# A Three-Helix Binder on a Bacterial Sulfur Carrier

## The starting pose

The target is the sulfur carrier subunit of molybdopterin synthase from bacteria, a small protein whose C-terminal tail ends in two glycines and carries sulfur for cofactor synthesis. Everything told here, structures and outcomes alike, was computed rather than measured, and experiments could disagree with it.

Target sequence: MKIKALFFAACRDIIGNRELDLDVGEGSQVEDLKNVLLVKYPELATINNVLSIAVNAEYVDGNTILNPGDEVAFIPPVSGG

Starting design: MSGMSMRELAEALKRLYRRLRSGSREAQKYADLVAWVIEKAEELLASGEPYSESYRKRERLFRHIAFRLIRRFAR

Predicted complex (target, then binder):
Amino acid sequence: MKIKALFFAACRDIIGNRELDLDVGEGSQVEDLKNVLLVKYPELATINNVLSIAVNAEYVDGNTILNPGDEVAFIPPVSGG
Amino acid sequence: MSGMSMRELAEALKRLYRRLRSGSREAQKYADLVAWVIEKAEELLASGEPYSESYRKRERLFRHIAFRLIRRFAR
């Protein structure tokens, strides 16, 4: 199934694109998508534990089931200080 | 900021977006995130959809990101 992944700031720098169209298996969870990206872009591991994930503009956890056409945003920490 | 309407917050983000684009290299990296949040907020406001749990969840995300961005880059 097709999903659209969006990347911002540090994520965009690592991936090299604002967005990617990706194929994932039917019934894939957010965590499965993260693992696919970690294989392709190993540097993502440096921020993986601090990313927030949104599906269709709602925060989700790794157990969330993806549906065809979902928009998955990878939101890096916006720590202020 | 917790008292701002979604519309007011979207307008504050538009001002922030302009500053980020002309700011430091670090600030410029977040311009696309700000633009995305503005886009999603305006889509929600324009939709006319009723207030629902999904609406609340999207609003929560929007406010959460907006407050952090404004805090980090506005002063």
């Amino acid at each position: 199934m097709k999903i659209k992944a969006l990347f911002f700031a540090a994520c965009r720098d690592i991936i090299g694109n604002r967005e990617l169209d990706l194929d994932v298996g039917e019934g894939s969870q957010v965590e499965d998508l993260k693992n696919v990206l970690l294989v392709k872009y190993p540097e993502l591991a440096t921020i993986n534990n601090v990313l927030s994930i949104a599906v269709n503009a709602e925060y989700v956890d790794g157990n969330t089931i993806l549906n065809p056409g979902d928009e998955v945003a990878f939101i890096p920490p916006v720590s202020g200080g | 900021m917790s008292g701002m309407s979604m519309r007011e917050l979207a307008e504050a983000l538009k001002r922030l977006y302009r500053r980020l684009r002309s700011g430091s290299r670090e600030a410029q990296k977040y311009a696309d995130l700000v633009a995305w949040v503005i886009e999603k907020a305006e889509e929600l406001l324009a939709s006319g959809e009723p207030y629902s749990e999904s609406y609340r969840k999207r609003e929560r995300l929007f406010r959460h990101i907006a407050f952090r961005l404004i805090r980090r880059f506005a002063r």

The binder is a 75-residue minibinder. In the model, its helices 2 and 3 lie against the target, while helix 1 stays behind them. Helix 2 crosses an oily patch formed by the target's strand residues L6, F8, A73 and I75. There the binder's W36 and L33 are buried, flanked by K29 near the target's D13, D32 near its R12 and R18, and K40 paired with its E71. Helix 3 runs beside the target's A57-E58-Y59 loop, which it meets through S54, K57, R58, L61 and H64. Farther along, I65 reaches the target's I75, and R68, L69 and R72 meet V78 in the tail. Each step below changed the working design, meaning the best design up to that point.

## Helix 2 beside the tail and the arginines

The first step made one mutation, Y30->W, and the new design was predicted to bind better. Y30 had packed on the target's A9 and V78, and its side chain had hydrogen-bonded to the backbone of P77. W30 gave up that bond but kept both packing contacts and added P76. Probably the larger aromatic surface suited this oily spot well enough to repay the lost bond. W30 entered the working design.

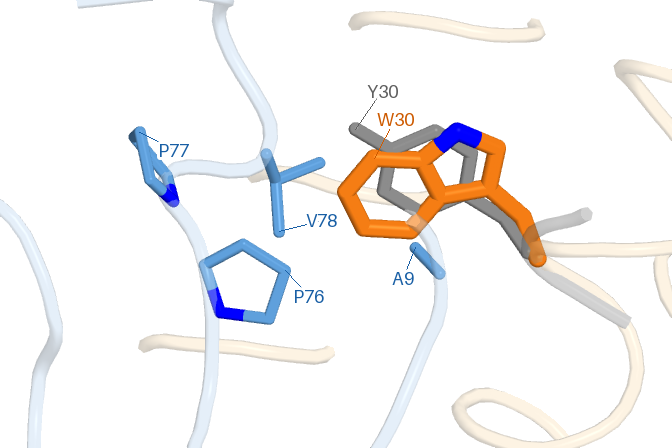
Y30->W in close-up, with the old side chain in gray, the new one in orange and the target's A9, P76, P77 and V78 in blue. Only one of the repeated predictions is pictured each time, with dashes for its possible hydrogen bonds; the discussion ignores those that don't recur across predictions.

Next came D32->E, which was predicted to bind about as well as its parent. D32 had touched the target's F8 and formed a salt bridge with R18; E32 turned to R12 instead, with a salt bridge and packing there. One acid replaced another between two arginines, so the charge match was likely preserved. The working design kept D32.

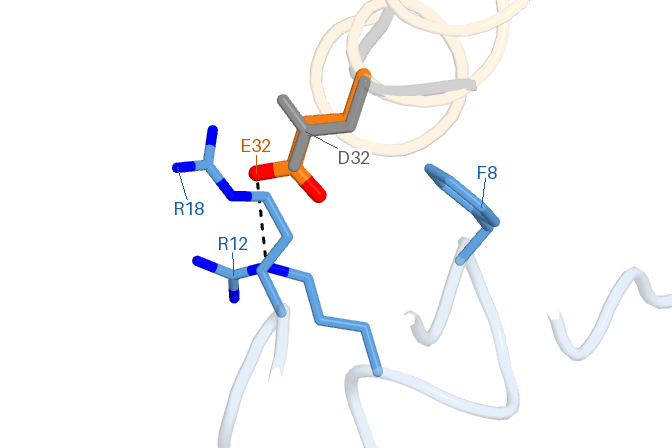
D32->E beside the target's F8, R12 and R18.

## The oily patch and the flank of helix 3

Three mutations arrived together in the following step: L33->M, R58->T and R68->G. The combination was predicted to destabilize the complex severely. M33 actually touched more of the target than L33 had, adding P76 and V78 to F8 and I75. On helix 3, however, T58 and G68 were too short to do more than graze the target's A57 and V78. Hydrogen bonds from W36 to E71 and from S54 to E58 also vanished, though K57 gained a salt bridge with E58. The lost reach on helix 3 may explain the result, but the three changes cannot be separated.

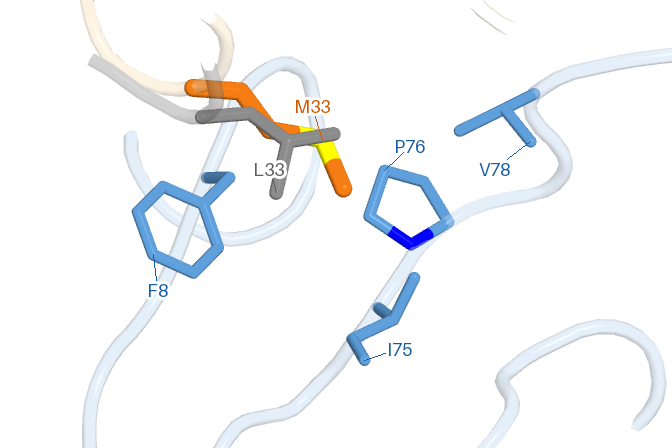
L33->M beside the target's F8, I75, P76 and V78.

L33->V was then tried alone on the unchanged working design, and it underperformed in silico. V33 still packed on the target's F8 but no longer reached I75. Nearby, K29 lost its packing on D13 and W36 its hydrogen bond to E71. The shorter side chain probably filled the patch less well. L33 stayed.

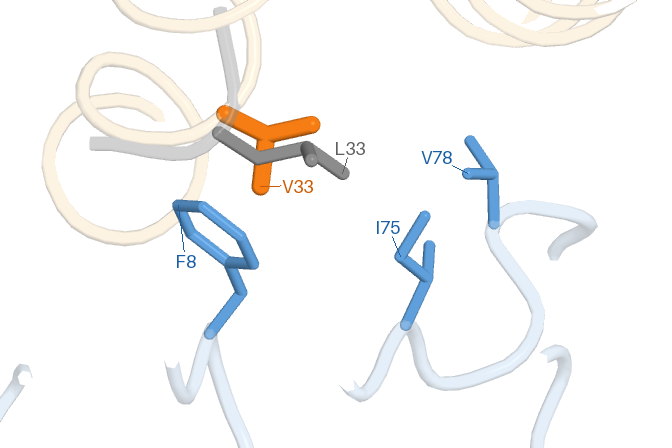
L33->V beside the target's F8, I75 and V78.

Another step combined K57->Y, R58->V and R72->I, and the result was predicted to bind far worse. Y57 still packed on the target's E58, but V58 hardly met A57. I72 spread over V78, S79 and G80, yet it could not replace the hydrogen bond that R72's side chain had made to the backbone of V78. The hydrogen bond from S54 to E58 was lost as well. Trading two cationic side chains for aliphatic ones may have cost polar contacts that the oily ones did not repay, although no single mutation can be blamed.

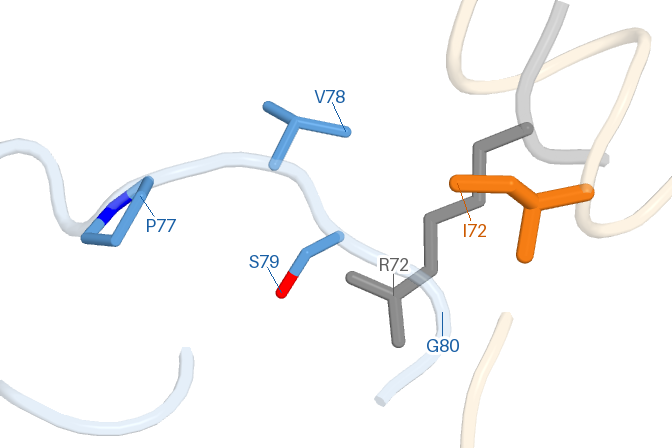
R72->I beside the target's P77, V78, S79 and G80.

S22->R, W30->N and D32->E were introduced as a set, which was predicted to bind worse. Position 22, on helix 1, had no steady target contact before or after. E32 swapped R18 for R12, as it had when tested alone with little effect. N30, by contrast, kept only a marginal touch on the target's A9 and lost P76 and V78. The small polar side chain is therefore the likeliest cause, though the set does not prove it. W30 and D32 remained.

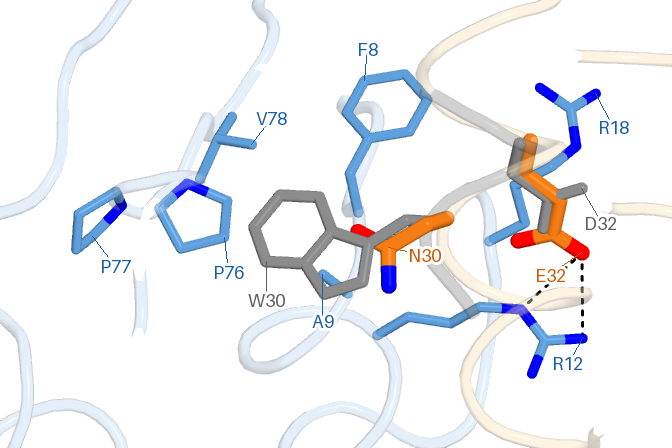
W30->N and D32->E beside the target's F8, A9, R12, R18, P76, P77 and V78.

L33->R was the sole mutation of the next step, and it was predicted to destabilize the complex drastically. The model could no longer place the binder reliably, so there were no new contacts to interpret. L33 had packed on the target's F8 and I75, and a long, charged side chain is presumably a poor guest between such oily neighbors.

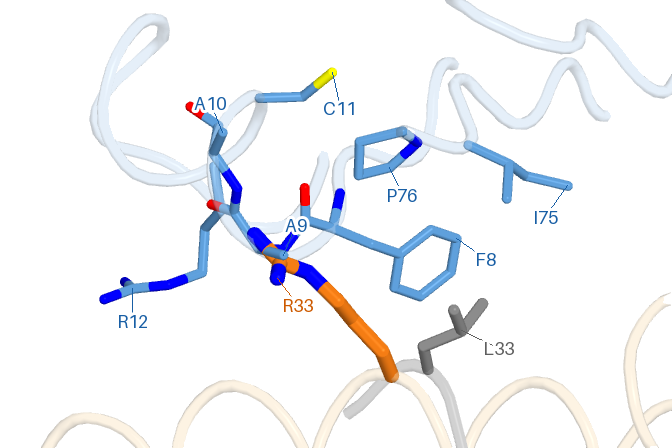
L33->R, laid onto the working design's pose, near the target's F8, A9, A10, C11, R12, I75 and P76.

## The charged edge and the Y59 side

The step after that joined K29->R, D32->E and I65->L, and the trio outperformed its parent in silico. R29 kept the salt bridge to the target's D13 while lying along R12, a neighbor of like charge. E32 formed a salt bridge with that same R12 and packed on R18. L65 held its contact with I75 but released Y59, and W30 let go of P76. An acid beside R12 may help offset the crowding of positive charge, but the gain belongs to the trio, not to any one member. All three mutations were carried forward.

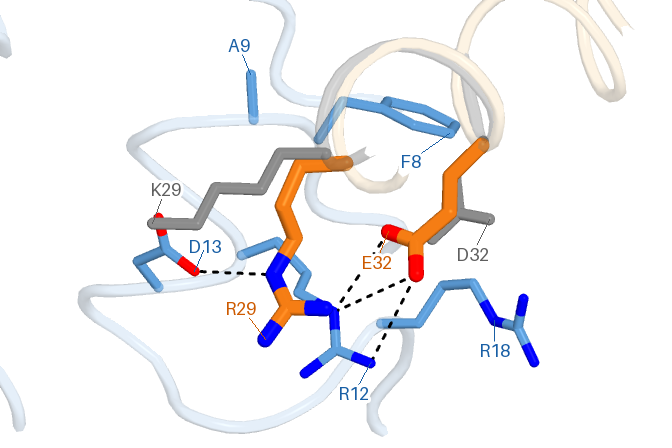
K29->R and D32->E beside the target's F8, A9, R12, D13 and R18.

R29->Y, R58->M and L65->Y were next made at once, and the design was predicted to bind far worse. Y29 still packed on the target's R12 and D13, but without a salt bridge. M58 kept A57 and lost E58, while Y65 gained Y59 and V78 in addition to I75. More contact at position 65 did not rescue the design. Loss of positive charge near D13 and E58 is a plausible reason, shared between two positions.

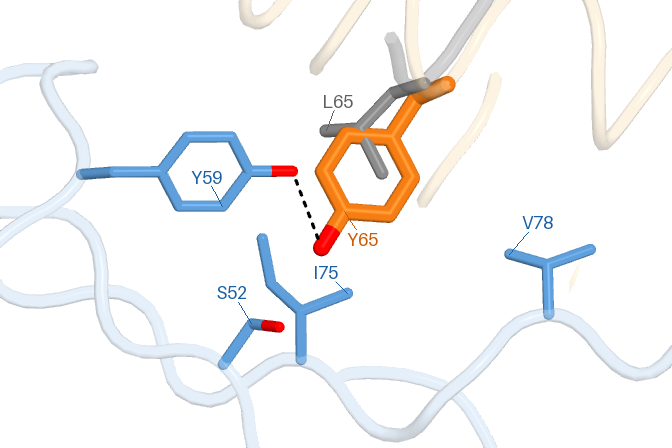
L65->Y beside the target's S52, Y59, I75 and V78.

With R29->M, E32->D and H64->Y, the working design was predicted to become a worse binder. M29 packed on the target's A9 and D13 but could not form the salt bridge. D32 paired with both R12 and R18, so the acid still did its job. Y64 stayed packed on Y59 without the hydrogen bond H64 had made. The lost polar contacts at 29 and 64 may both matter. R29, E32 and H64 were retained.

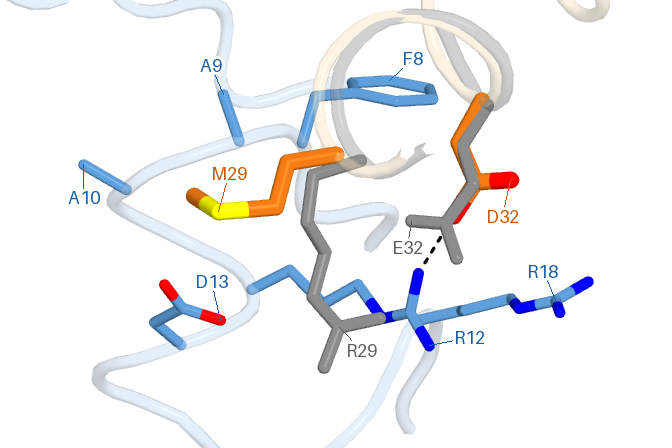
R29->M and E32->D beside the target's F8, A9, A10, R12, D13 and R18.

## Helix 1 and position 39

S22->R, now tested alone, was predicted to leave binding essentially unchanged. Neither side chain made steady contact with the target, which fits the flat result. S22 was kept.

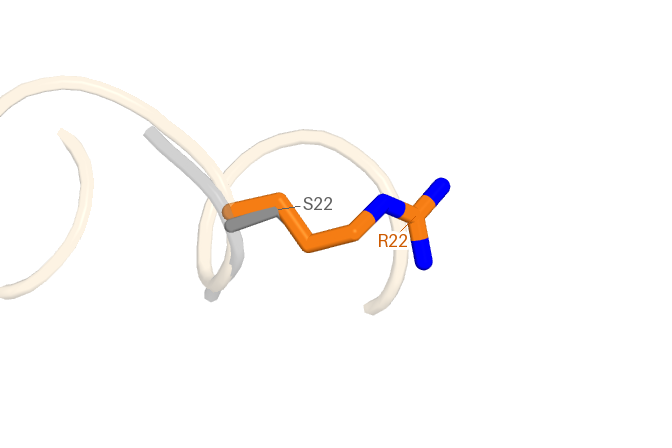
S22->R on helix 1, with no target residue close enough to be drawn.

E39->R, on helix 2, likewise performed about on par in silico. Position 39 lacked a steady target contact with either residue, so even a reversal of charge had little to act on. E39 stayed in place.

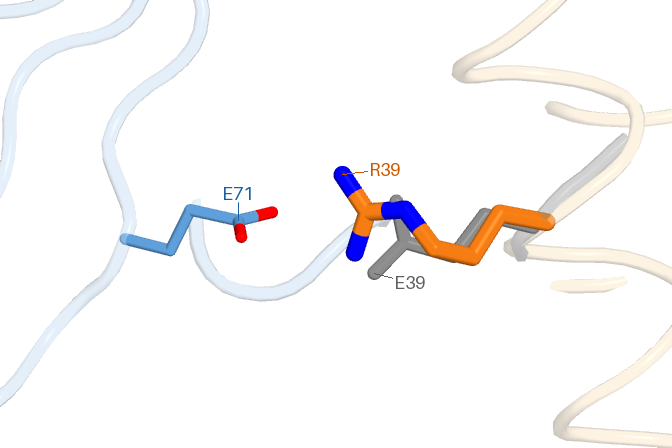
E39->R, with the target's E71 drawn.

## The A57-Y59 loop and the V78 tail

R29->A, L61->F and L69->K made up the next step, and together they were predicted to destabilize the complex strongly. A29 was too short to reach D13 and touched only the target's A9. F61 exchanged E58 for A54 and I75 while keeping A57 and Y59. K69 lost V78, packed on I75 and hydrogen-bonded to the backbone of P76. W36 lost both I75 and its hydrogen bond to E71. The missing charge at 29 is one likely contributor among several.

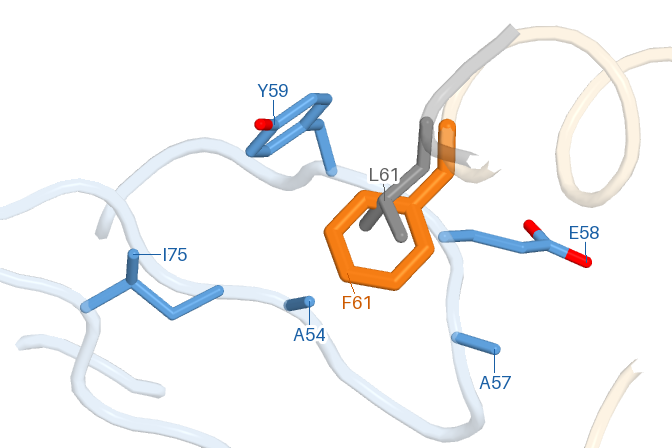
L61->F beside the target's A54, A57, E58, Y59 and I75.

E32->F, L61->I and L65->V were tried jointly, and the variant was predicted to bind far worse. No trustworthy placement emerged, so its contacts cannot be compared. In the working design, E32 had paired with the target's R12, L61 had packed on A57, E58 and Y59, and L65 on I75. Replacing an acid beside two arginines with an uncharged ring is a reasonable suspect, but the two aliphatic changes were not ruled out.

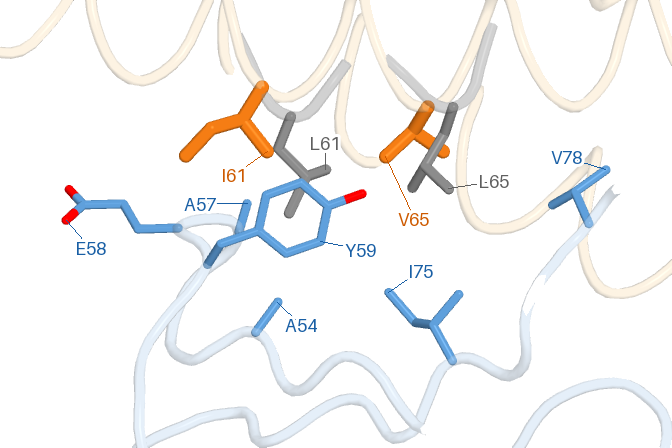
L61->I and L65->V, laid onto the working design's pose, near the target's A54, A57, E58, Y59, I75 and V78.

R68->A, a single mutation, was predicted to make no real difference. A68 still packed on the target's V78, as R68 had, so the long charged side chain seems to have added little. R68 was left as it was.

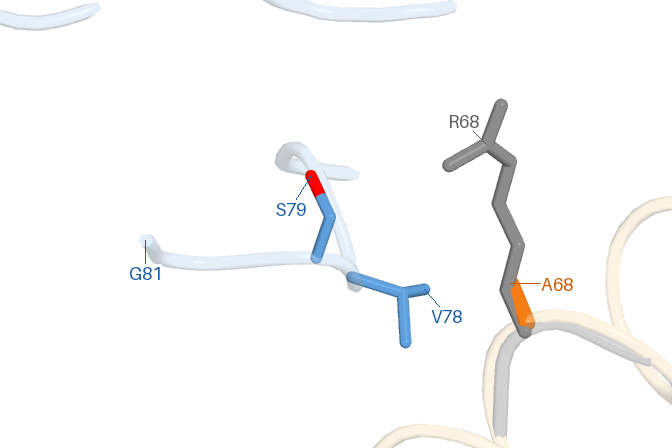
R68->A beside the target's V78, S79 and G81.

K57->A, also made alone, came out roughly level in silico. A57 of the binder kept a packing contact with the target's E58, and E32 gained one with R12. The positive charge at 57 was apparently not essential. K57 was retained.

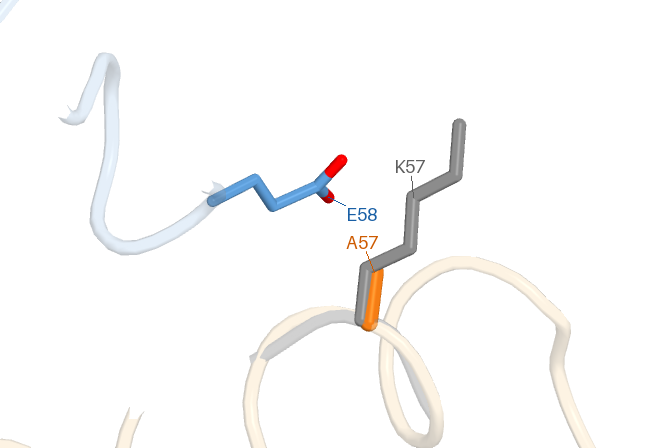
K57->A beside the target's E58.

W36->Y, R58->K and L65->I came next as a group, which was predicted to bind worse. Y36 still packed on the target's L6, F8 and A73, but lost I75 and the hydrogen bond to E71. K58 kept its contacts with A57 and E58, and I65 held I75 and gained Y59. The clearest loss was thus at 36, where the smaller aromatic probably covered less of the patch.

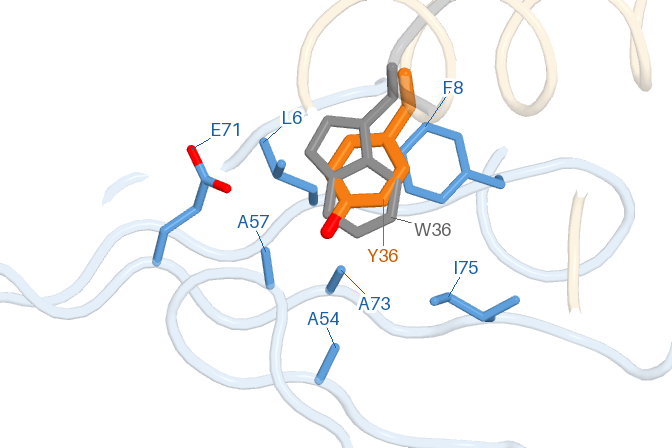
W36->Y beside the target's L6, F8, A54, A57, E71, A73 and I75.

R29->S, R58->Q and L69->Y were the mutations of the following step, and the triple change was predicted to weaken binding greatly. S29 merely brushed the target's A9, without the salt bridge to D13. Q58 still packed on A57 and E58, and Y69 on V78. Elsewhere, L33 lost I75 and E32 lost R18. A short, neutral residue at 29 offers the plainest explanation, but not an isolated one.

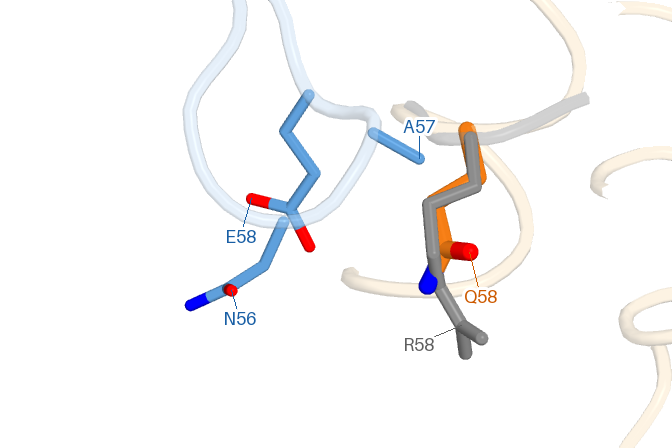
R58->Q beside the target's N56, A57 and E58.

## The whole complex

No later step displaced the design that carried K29->R, Y30->W, D32->E and I65->L, which makes it the overall best. It was predicted to bind better than the starting design, with a confidently modelled interface.

Best design: MSGMSMRELAEALKRLYRRLRSGSREAQRWAELVAWVIEKAEELLASGEPYSESYRKRERLFRHLAFRLIRRFAR

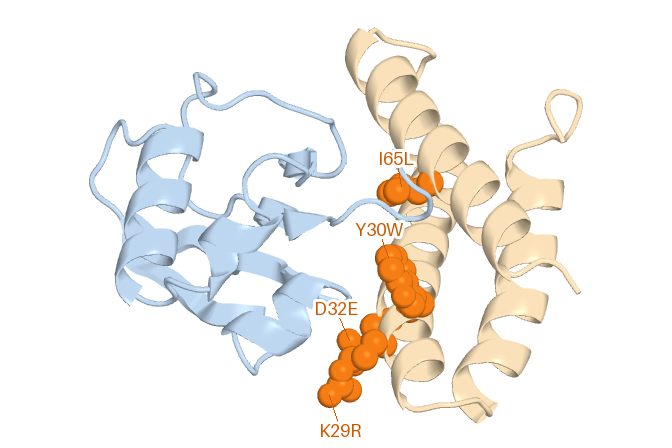
The whole complex, with the target in pale blue, the binder in pale orange and the side chains that differ from the start as orange spheres.

## What this target wants from a binder

The predictions favor an oily center on helix 2. Position 33 wants leucine: valine and arginine each did worse alone, and methionine failed in company. Position 36 favors tryptophan, which covers the target's L6, F8, A73 and I75; tyrosine was tried only within a losing group. Position 30 favors a broad aromatic against A9 and V78, with tryptophan ahead of tyrosine.

Around that center, charge should match. Position 29 appears to want a long, cationic side chain near D13, since tyrosine, methionine, alanine and serine all appeared in losing combinations. Position 32 wants an acid facing R12 and R18, and aspartate and glutamate were nearly equivalent in the one direct comparison.

On helix 3, the safest choices are leucine at 61, 65 and 69, arginine at 58 and 72, and histidine at 64. These rest on grouped mutations, so the importance of each remains uncertain. Alanine was tolerated at 57 and 68, and positions 22 and 39 accepted arginine without clear effect, leaving them open for other design needs.

What to avoid, on these predictions, is charge or lost bulk at 33, a small polar residue at 30, and short or neutral side chains at 29. Extra contacts alone are a poor guide: several variants gained them and were still predicted to bind worse.